User: A tryptophan on a helix stands out in this site, ringed by acidic residues. The target is a DUF190 domain-containing protein from Luteibacter, and the binder is an antibody Fv. Here are the sequences, numbered straight along each chain.

Target: MLIVSYKPFPGKRQALLDLLANHHRTARAQGRLGTERPWLGEGVNGEVVFVVGIDAVESLEAIWEDELLQDIEAAIAGVARMVPLRSVVEADAAFVDLAALPVRGV

Starting binder: VH: QVQLQQPGAELVKPGASVKMSCKASGYFEWREAITWVKQRPGQGLEWIGDIKTFLRKANYNEKFKSKATLTVDTSSSTAYMQLRSLTSEDSAVYYCARTYYLRSAGADYTDYWGQGTSVTVSS VL: DIVLTQSPVSLAVSLGQRATISCRASESLIHRDNNFLYWYQQKPGQAPKLLIYRASNLQSGIPARFSGSGSRTDFTLTIHPVEADDVATYYCQQDYTKPWTFGGGTKLEIK

Here is the predicted structure of the unmutated complex.
Amino acid sequence: MLIVSYKPFPGKRQALLDLLANHHRTARAQGRLGTERPWLGEGVNGEVVFVVGIDAVESLEAIWEDELLQDIEAAIAGVARMVPLRSVVEADAAFVDLAALPVRGV
Amino acid sequence: QVQLQQPGAELVKPGASVKMSCKASGYFEWREAITWVKQRPGQGLEWIGDIKTFLRKANYNEKFKSKATLTVDTSSSTAYMQLRSLTSEDSAVYYCARTYYLRSAGADYTDYWGQGTSVTVSS
Amino acid sequence: DIVLTQSPVSLAVSLGQRATISCRASESLIHRDNNFLYWYQQKPGQAPKLLIYRASNLQSGIPARFSGSGSRTDFTLTIHPVEADDVATYYCQQDYTKPWTFGGGTKLEIK
Repeated sequence: MLIVSYKPFPGKRQALLDLLANHHRTARAQGRLGTERPWLGEGVNGEVVFVVGIDAVESLEAIWEDELLQDIEAAIAGVARMVPLRSVVEADAAFVDLAALPVRGV
Repeated sequence: QVQLQQPGAELVKPGASVKMSCKASGYFEWREAITWVKQRPGQGLEWIGDIKTFLRKANYNEKFKSKATLTVDTSSSTAYMQLRSLTSEDSAVYYCARTYYLRSAGADYTDYWGQGTSVTVSS
Repeated sequence: DIVLTQSPVSLAVSLGQRATISCRASESLIHRDNNFLYWYQQKPGQAPKLLIYRASNLQSGIPARFSGSGSRTDFTLTIHPVEADDVATYYCQQDYTKPWTFGGGTKLEIK
């Protein structure tokens, strides 16, 4: 399981969600992800938390090396910054509740 | 400001090993690697290898594959290089650099270098 | 291994003039329209400092008097106007393929 947290730049939240869905579709089409649906949640401070299934550590290296996925990640960097999960205030508690967001095309 | 902290100097004996640290401020991002570079006095720069910090996966220059071991502790934001079987040829300054790896991206590239660890091998 | 050949080995330039440093690669460094060539400045007793990435992109915080140009195998670092603070050794570096390699360096001095 992979958990990734983002802080979108002002006005860029929907662009981020679209790019995350594209990244997931691409990685899944390449056979690099598990079969579970991804989860998107939103923190109270506007953070976006993305949760995806991954079957093996070797899949992380394949994702890391793939140039198509790198292109999408470069686009993500133009609309958001990656932040540590502990910086999302909801993640600092034993009970975490994030507002669900739709994962487009999944 | 992101900075890398390296110990200033190491004095070691021939045949021994040395393990040096490279401590980053903050935390490592998914696309970051720590690169290690050797510079002998008055000489150019030589790439030893790198370690993909999140994956904990090292890649070595073949010249250094039997000499160096790269590791990382992500919880302390610290990378390590161990040099083994030291000889006078290993006396050099060793730099670590924090690099961001997006091979297909053209924008917002940056790196930061430590100030280097001077290793002196003498009996 | 890709060999990077820098020229000249050293140069002396008057303040306010143009310094031009060449780097020639033994193989093409282009992939998907990106040239994997970098320029570093190193002053005595200091770590290398990135000036230019991907042949022509100015690193954040570097003065605009530094510029990079070239493609494939032939690359140029230009410093104009040269200032006293520019006295250093300059290295080109490639990360097109591993092992990463550096040029032999070019020492810039003020006349």

How does the starting design meet that tryptophan?

Reply: The structures and binding changes discussed here come from a computational model's predictions; none has been observed in an experiment. In the model, target W64 is met by heavy-chain W30 and R31 from CDR-H1, K52 and L55 from CDR-H2, and Y101 from CDR-H3. Around it, heavy-chain R31 pairs with target E73, K52 with E65 and K57 with E61. Light-chain R32 pairs with E67 and D71, beside light-chain H31, which also meets E67. This starting design is the first reference.

User: True or false: relative to the reference, combining heavy-chain E29Q, Y100R and L102Y is predicted to favor binding to the target.

Reply: True; the model expects better binding, and this variant becomes the reference. In CDR-H1, E29 has no clear target contact, whereas Q29 lies against target R81 and M82 and its side chain hydrogen-bonds to the M82 backbone. In CDR-H3, Y102 keeps L102's contacts with E73 and A74 but not the one with Q70, and residue 100 has no clear contact before or after. The new Q29 contacts may help, since glutamine is polar enough to hydrogen-bond, but the three edits come together and the credit can't be divided.

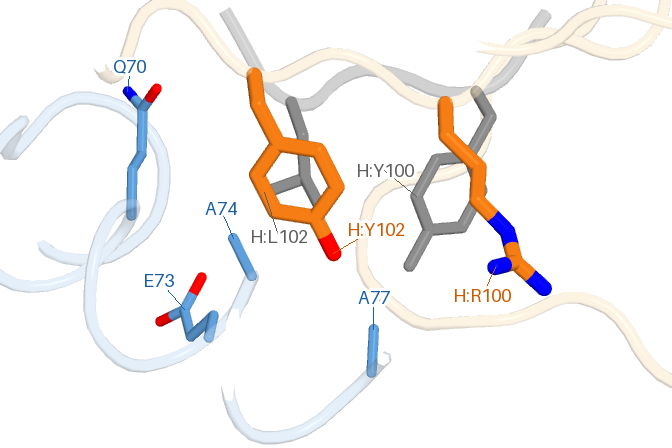
Heavy-chain L102Y and Y100R near target Q70, E73, A74 and A77, with old side chains in gray, new ones in orange and target residues in blue. Dashes in these pictures mark polar contacts in a single prediction; some don't hold up in repeat predictions, and the text doesn't count them.

User: I'm tempted to drop heavy-chain Y27F with K52R. Would that mean missing a better predicted binder?

Reply: No; predicted binding is about the same, so the reference stays. F27 in CDR-H1 still rests on target P84. R52 in CDR-H2 still touches W64 and keeps the salt bridge with E65. A likely reason is that the first edit preserves an aromatic ring and the second a positive charge. K57 also regains its salt bridge with E61, without any predicted overall gain.

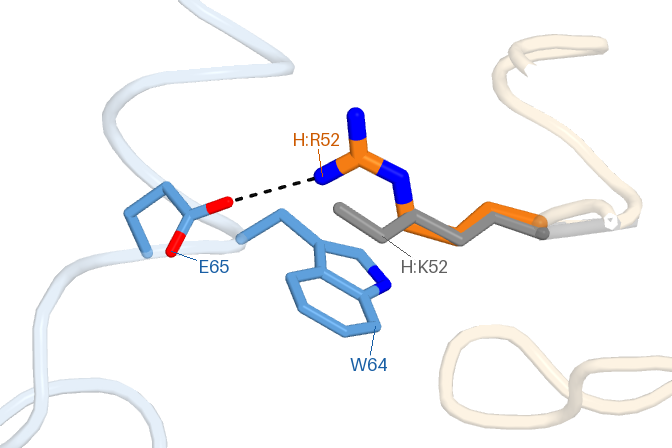
Heavy-chain K52R beside target W64 and E65.

User: Would heavy-chain Y101L plus S104N strengthen how the binder is predicted to grip the target?

Reply: No, the predicted grip weakens, and the reference is kept. Both edits are in CDR-H3. L101 still touches target W64, as Y101 does. N104 keeps the hydrogen bond to D71 and adds one from its backbone to Q70. K57 even recovers its salt bridge with E61. These contacts don't explain the decline, and the pair doesn't show which edit is responsible.

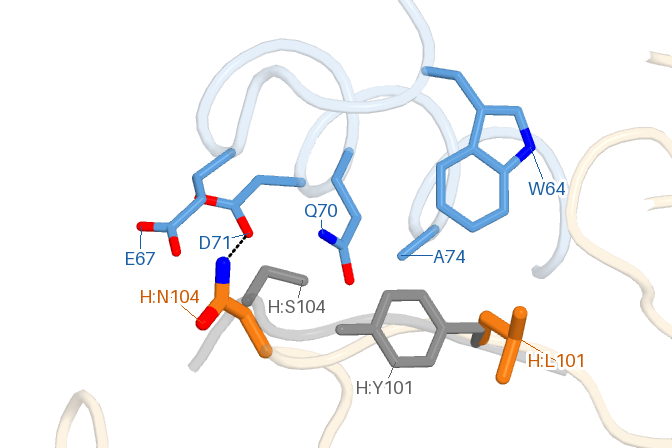
Heavy-chain S104N and Y101L near target W64, E67, Q70, D71 and A74.

User: We are deciding which designs to keep. Should the variant with heavy-chain L55R, R103N and S104T be expected to bind worse than the reference?

Reply: Yes, much worse by prediction, so it isn't carried forward. L55 in CDR-H2 lies across target L60, E61 and W64; R55 gives that up for a hydrogen bond to the backbone of V57. In CDR-H3, N103 loses the backbone hydrogen bond to Q70, and T104 touches D71 without the hydrogen bond S104 makes. Swapping a greasy leucine for a charged arginine beside L60 and W64 is a plausible part of the cost, though all three edits may contribute.

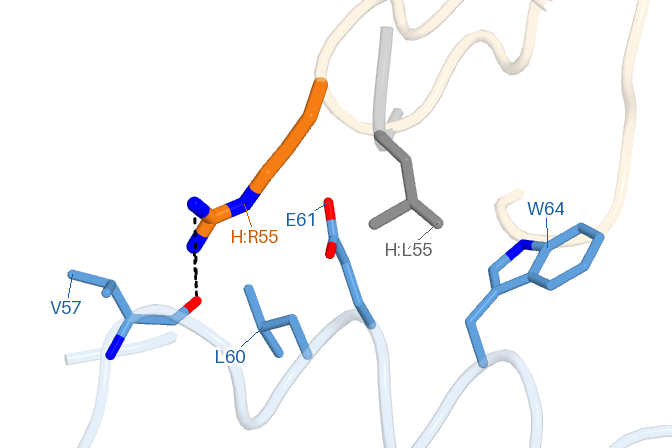
Heavy-chain L55R near target V57, L60, E61 and W64.

User: True or false: relative to the reference, heavy-chain R31D with K52V is predicted to favor binding.

Reply: False; the model expects weaker binding, and the reference stands. R31 in CDR-H1 touches target W64 and Q70, hydrogen-bonds to the W64 backbone and forms a salt bridge with E73. D31 has no clear contact. V52 still touches W64 but can't form K52's salt bridge with E65. The likely problem is charge: this acidic surface loses two positive partners, and one of them becomes negative.

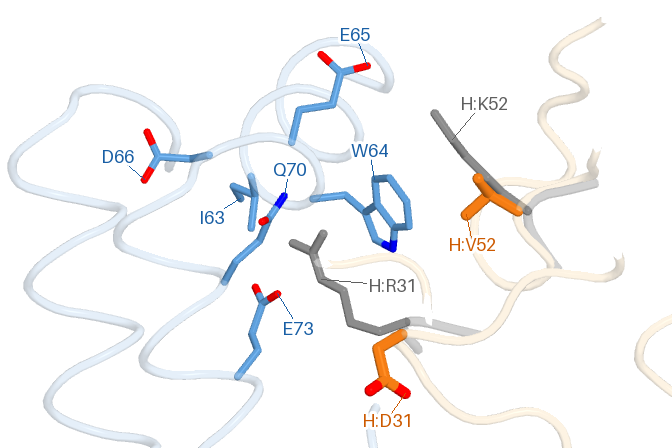
Heavy-chain R31D and K52V near target I63, W64, E65, D66, Q70 and E73.

User: Should I drop the variant with heavy-chain Y27R, R31K and K57R, or would I be missing a better predicted binder?

Reply: Drop it; predicted binding falls sharply, and the reference is unchanged. K31 keeps the hydrogen bond to the W64 backbone and the salt bridge with target E73, but loses contact with Q70. R57 in CDR-H2 forms salt bridges with E58 and E61. R27, however, leaves P84 and sits near target R86, while neighboring Q29 loses its contacts with M82. Repulsion between R27 and R86 may contribute, but the edits aren't separated.

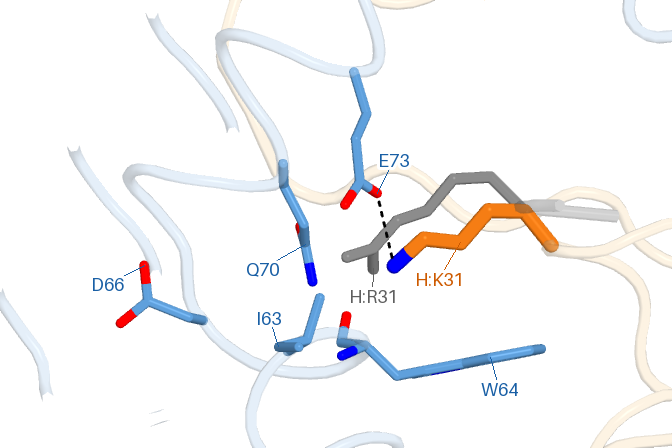
Heavy-chain R31K near target I63, W64, D66, Q70 and E73.

User: Would heavy-chain E32D, together with light-chain R32K and K98Y, strengthen the predicted grip?

Reply: Yes, the grip is predicted to strengthen, and this variant becomes the reference. Light-chain K32 in CDR-L1 keeps the salt bridge with target E67 but loses the one with D71. Heavy-chain residue 32 in CDR-H1 and light-chain residue 98 in CDR-L3 have no clear target contact before or after. Elsewhere, heavy-chain K57 regains E61 while K52 loses its salt bridge with E65. The contacts don't clearly account for the improvement, so no single edit earns the credit.

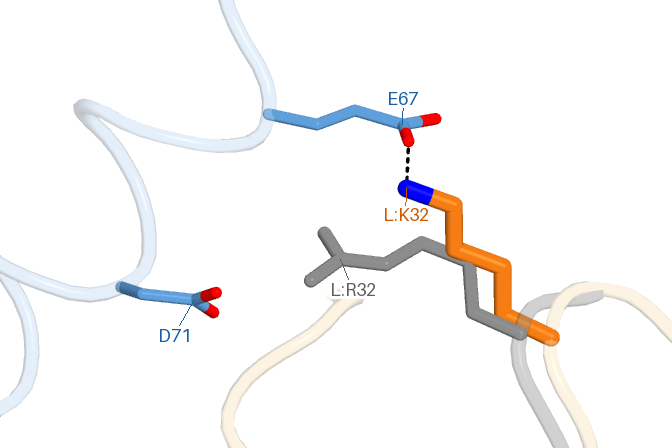
Light-chain R32K near target E67 and D71.

User: Next is heavy-chain L55N with Y102R. Should this variant be expected to bind worse than the reference?

Reply: Yes, far worse in the model, so the reference remains. N55 hydrogen-bonds to target E61 but gives up L55's contacts with L60 and W64. R102 has only a marginal contact with Q70, where Y102 touches E73, A74 and A77. Heavy-chain W30 gains a backbone hydrogen bond to W64, which evidently doesn't compensate. Small, polar asparagine probably can't replace leucine's greasy contact, but the change at 102 is just as much a part of this result.

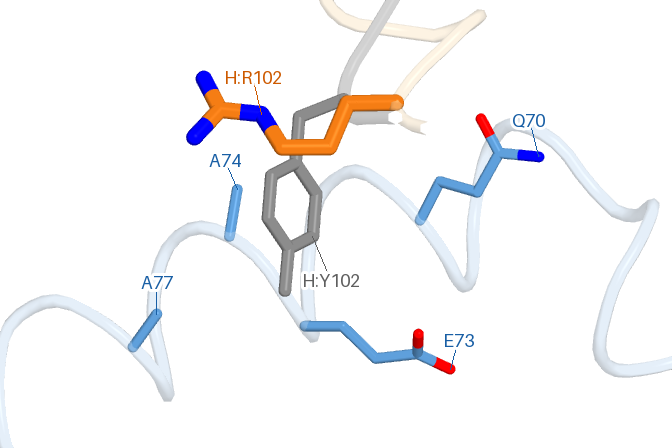
Heavy-chain Y102R near target Q70, E73, A74 and A77.

User: True or false: relative to the reference, heavy-chain A33T plus Y101Q is predicted to favor binding.

Reply: True; binding is predicted to improve, and this variant becomes the reference. T33 in CDR-H1 makes only a marginal contact with target W64, and Q101 in CDR-H3 loses the contact Y101 has there. Nearby, Y102 now reaches Q70, and light-chain H31 settles against E67. Those small gains may help, but the contacts give no firm explanation. They do suggest that an aromatic ring at 101 isn't essential in this combination.

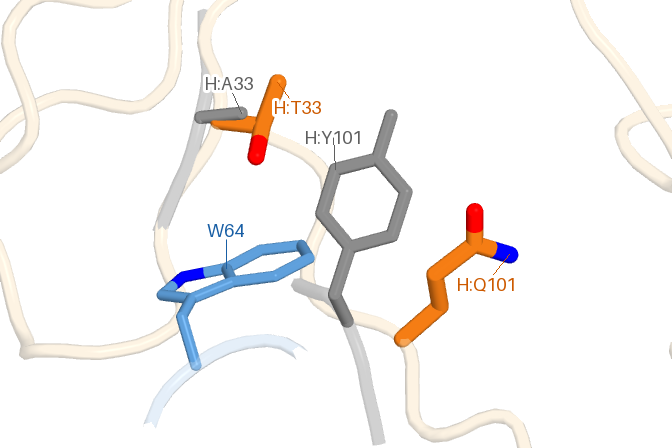
Heavy-chain Y101Q and A33T beside target W64.

User: If I drop heavy-chain L55P with R103Y, do I lose a better predicted binder?

Reply: No; this one is predicted to bind far worse, and the reference stays. P55 keeps only the contact with target L60, losing E61 and W64. Y103 keeps R103's contact with E67 and backbone hydrogen bond to Q70, and also touches Q70. Light-chain H31 loses its contact with E67. The lost contacts at 55 offer a more visible explanation than anything at 103, though the pair can't settle it.

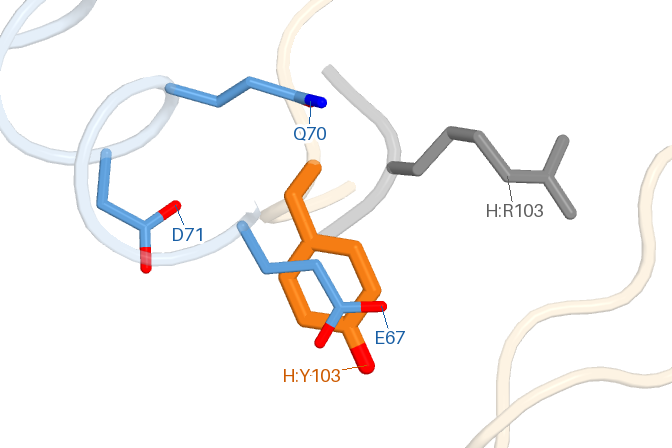
Heavy-chain R103Y near target E67, Q70 and D71.

User: Would heavy-chain Y27L with K52F strengthen the predicted grip on the target?

Reply: No, the model shows a much weaker grip, so the reference is retained. L27 still touches target V83 and P84, and F52 still touches W64, but the salt bridge between K52 and E65 is gone. The framework residue S75 also loses its backbone hydrogen bond to R86. The missing charge at 52 is a likely contributor, since phenylalanine can't pair with a glutamate. The lost ring at 27 may matter too.

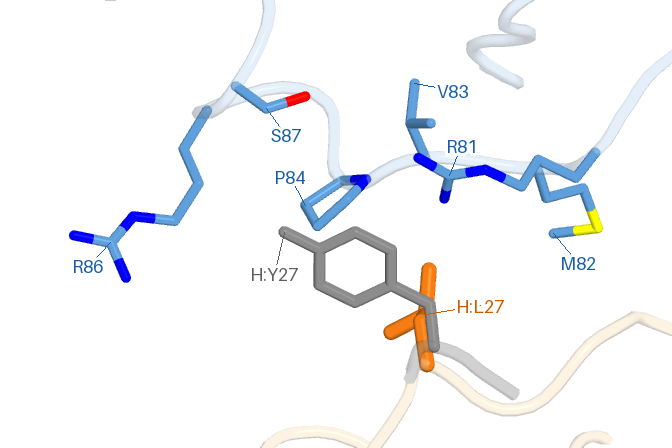
Heavy-chain Y27L near target R81, M82, V83, P84, R86 and S87.

User: What about heavy-chain Y27W, Q29H and L55V: should this variant be expected to bind worse than the reference?

Reply: Yes, it is predicted to bind worse and isn't carried forward. W27 keeps target P84 but loses V83. H29 keeps M82 but loses R81 and the hydrogen bond to the M82 backbone. V55 still touches L60, E61 and W64. W30 gains contacts with I63 and M82, yet the prediction still declines. The losses at 29 may contribute; valine's smaller size could also cost something that the contacts don't show.

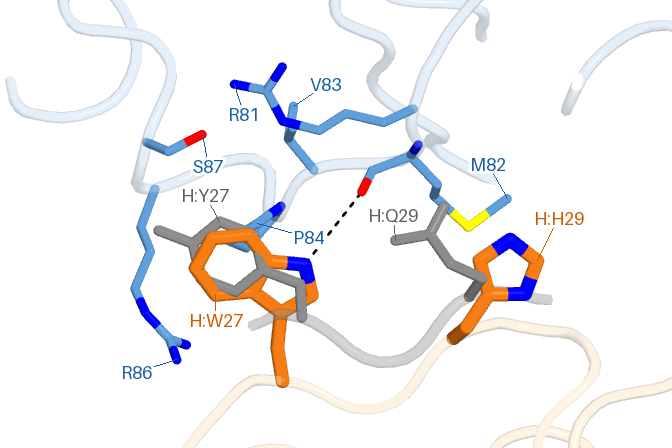
Heavy-chain Y27W and Q29H near target R81, M82, V83, P84, R86 and S87.

User: True or false: relative to the reference, heavy-chain Y27G, Y102W and S104G together are predicted to favor binding.

Reply: False; weaker binding is predicted, and the reference holds. W102 touches target Q70, E73, A74 and A77, more than Y102 does. G27, though, loses V83 and P84, and G104 loses the hydrogen bond to D71. Backbone hydrogen bonds from A105 and G106 to D71 appear instead. Glycine has no side chain to fill either place, which may outweigh the broader contact at 102.

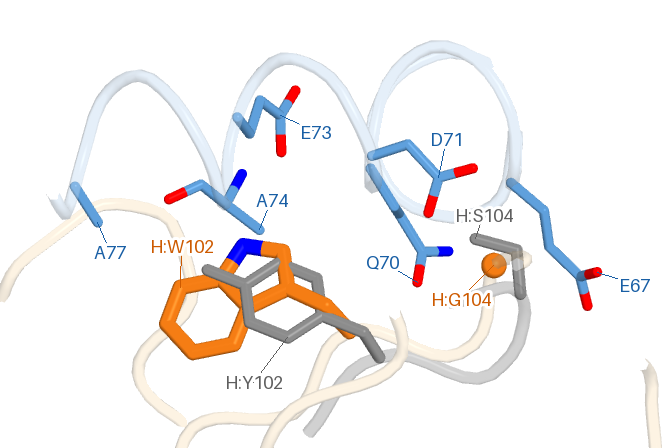
Heavy-chain Y102W and S104G near target E67, Q70, D71, E73, A74 and A77.

User: I'm tempted to drop heavy-chain R31A and Y102F with light-chain H31G. Is a better predicted binder lost that way?

Reply: No, drop it; binding is predicted to decline, and the reference stays. F102 touches target Q70, E73, A74 and A77. Against that, heavy-chain A31 loses the salt bridge with E73 and the hydrogen bond to the W64 backbone, while light-chain G31 loses its hydrogen bond and contact with E67. Removing a positive charge beside E73 is a likely cost, though the edits aren't tested apart.

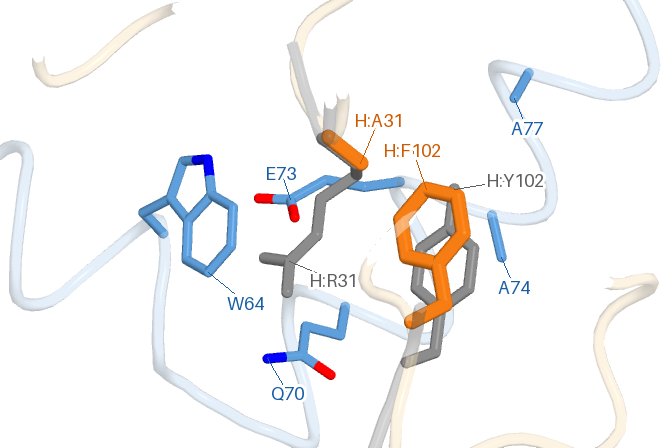
Heavy-chain Y102F and R31A near target W64, Q70, E73, A74 and A77.

User: Would heavy-chain A105E with A107S strengthen the predicted grip?

Reply: No, predicted binding stays roughly where it was, so the reference is unchanged. Both residues lie in CDR-H3, at the margin of the contact. Residue 105 only grazes target D71, and residue 107 only grazes A74, before and after. Q101 gains contact with W64, and S104 a backbone hydrogen bond to Q70, with no predicted benefit overall. Side chains this peripheral probably have little influence.

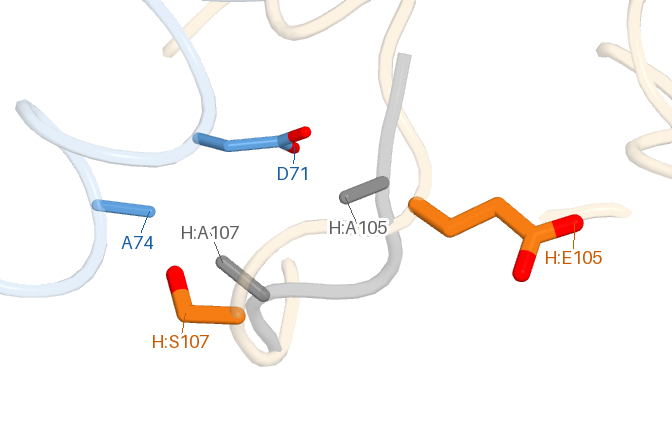
Heavy-chain A105E and A107S near target D71 and A74.

User: Should the variant with heavy-chain Q29N and Y102H be expected to bind worse than the reference?

Reply: Yes, far worse by prediction, and the reference remains. N29 only grazes target M82, losing R81 and the hydrogen bond to the M82 backbone. H102 only grazes Q70 and loses A74. W30 also loses its hydrogen bond to E73. Asparagine is shorter than glutamine, which may explain the loss at 29, but the change at 102 could matter as much.

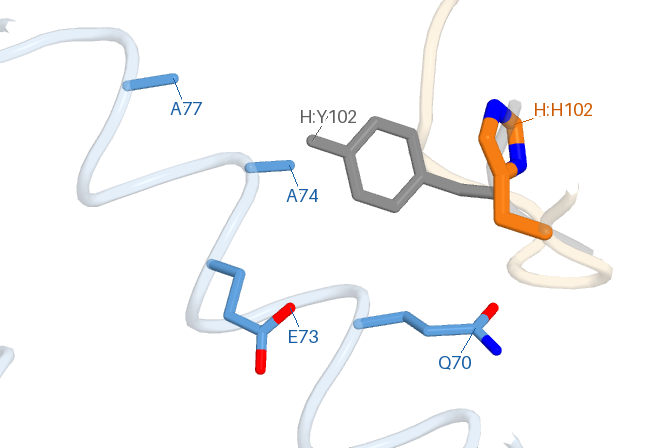
Heavy-chain Y102H near target Q70, E73, A74 and A77.

User: True or false: relative to the reference, heavy-chain W30F and T33S with light-chain H31K are predicted to favor binding.

Reply: False; much weaker binding is predicted, and the reference stays. F30 still touches target W64 and E73 but loses L60 and the hydrogen bond to E73. S33 keeps the same marginal contact with W64. Light-chain K31 loses H31's contacts with E67 despite its positive charge. Phenylalanine is smaller than tryptophan and has no polar group for the lost hydrogen bond, a probable part of the drop.

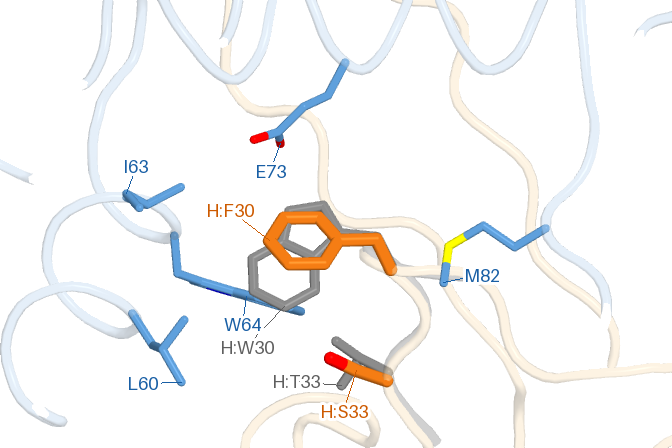
Heavy-chain W30F and T33S near target L60, I63, W64, E73 and M82.

User: And if I drop heavy-chain Q29E, Y102L and S104A, do I miss a better predicted binder?

Reply: No; predicted binding drops sharply, and the reference is kept. E29 still touches target M82 but loses R81 and the hydrogen bond to the M82 backbone. L102 touches Q70, E73 and A74. A104 touches Q70 and D71 but can't replace S104's hydrogen bond, because alanine's side chain isn't polar. That loss and the one at 29 are both plausible contributors.

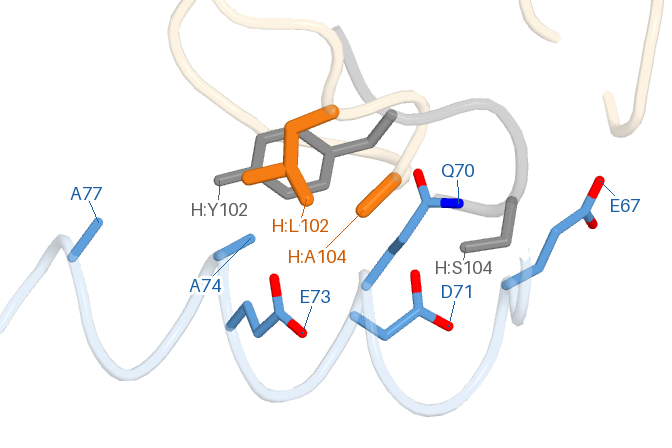
Heavy-chain Y102L and S104A near target E67, Q70, D71, E73, A74 and A77.

User: Which design does that leave as the best overall?

Reply: The variant that adds heavy-chain A33T and Y101Q to the earlier gains. Compared with the start, it carries heavy-chain E29Q, E32D, A33T, Y100R, Y101Q and L102Y, plus light-chain R32K and K98Y. Its predicted binding is far better than the starting design's.

Best design: VH: QVQLQQPGAELVKPGASVKMSCKASGYFQWRDTITWVKQRPGQGLEWIGDIKTFLRKANYNEKFKSKATLTVDTSSSTAYMQLRSLTSEDSAVYYCARTRQYRSAGADYTDYWGQGTSVTVSS VL: DIVLTQSPVSLAVSLGQRATISCRASESLIHKDNNFLYWYQQKPGQAPKLLIYRASNLQSGIPARFSGSGSRTDFTLTIHPVEADDVATYYCQQDYTYPWTFGGGTKLEIK

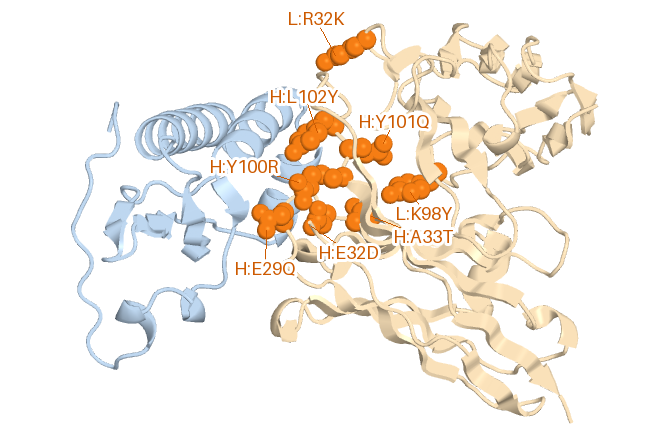
The whole final complex, with the target in pale blue, the binder in pale orange and the side chains that differ from the start as orange spheres.

User: So what does this target want from a binder?

Reply: The predictions favor a greasy and aromatic core around target W64, surrounded by positive charges that meet its acids. On the heavy chain, keep L55 against L60, E61 and W64: arginine, asparagine and proline all appear in much weaker variants, and valine in a weaker one. Keep W30 as well, though its one replacement comes with other edits.

For charge, the predictions favor R31 facing E73 and a lysine or arginine at 52 facing E65. Uncharged replacements at 52 appear only in weaker variants. On the light chain, K32 pairs with E67, and H31 is worth keeping beside it.

At the edge, Q29 suits R81 and M82; histidine, asparagine and glutamate all lose contacts there. Y27 or F27 suits P84, while arginine brings positive charge close to R86. In CDR-H3, keep Y102 and S104, with some doubt, because their replacements always arrive alongside other edits. Broader contact at 102 doesn't guarantee a better prediction.

Avoid acidic side chains facing the target's acids, and avoid trading leucine at 55 for something polar. Positions 105 and 107 look tolerant of the changes tried.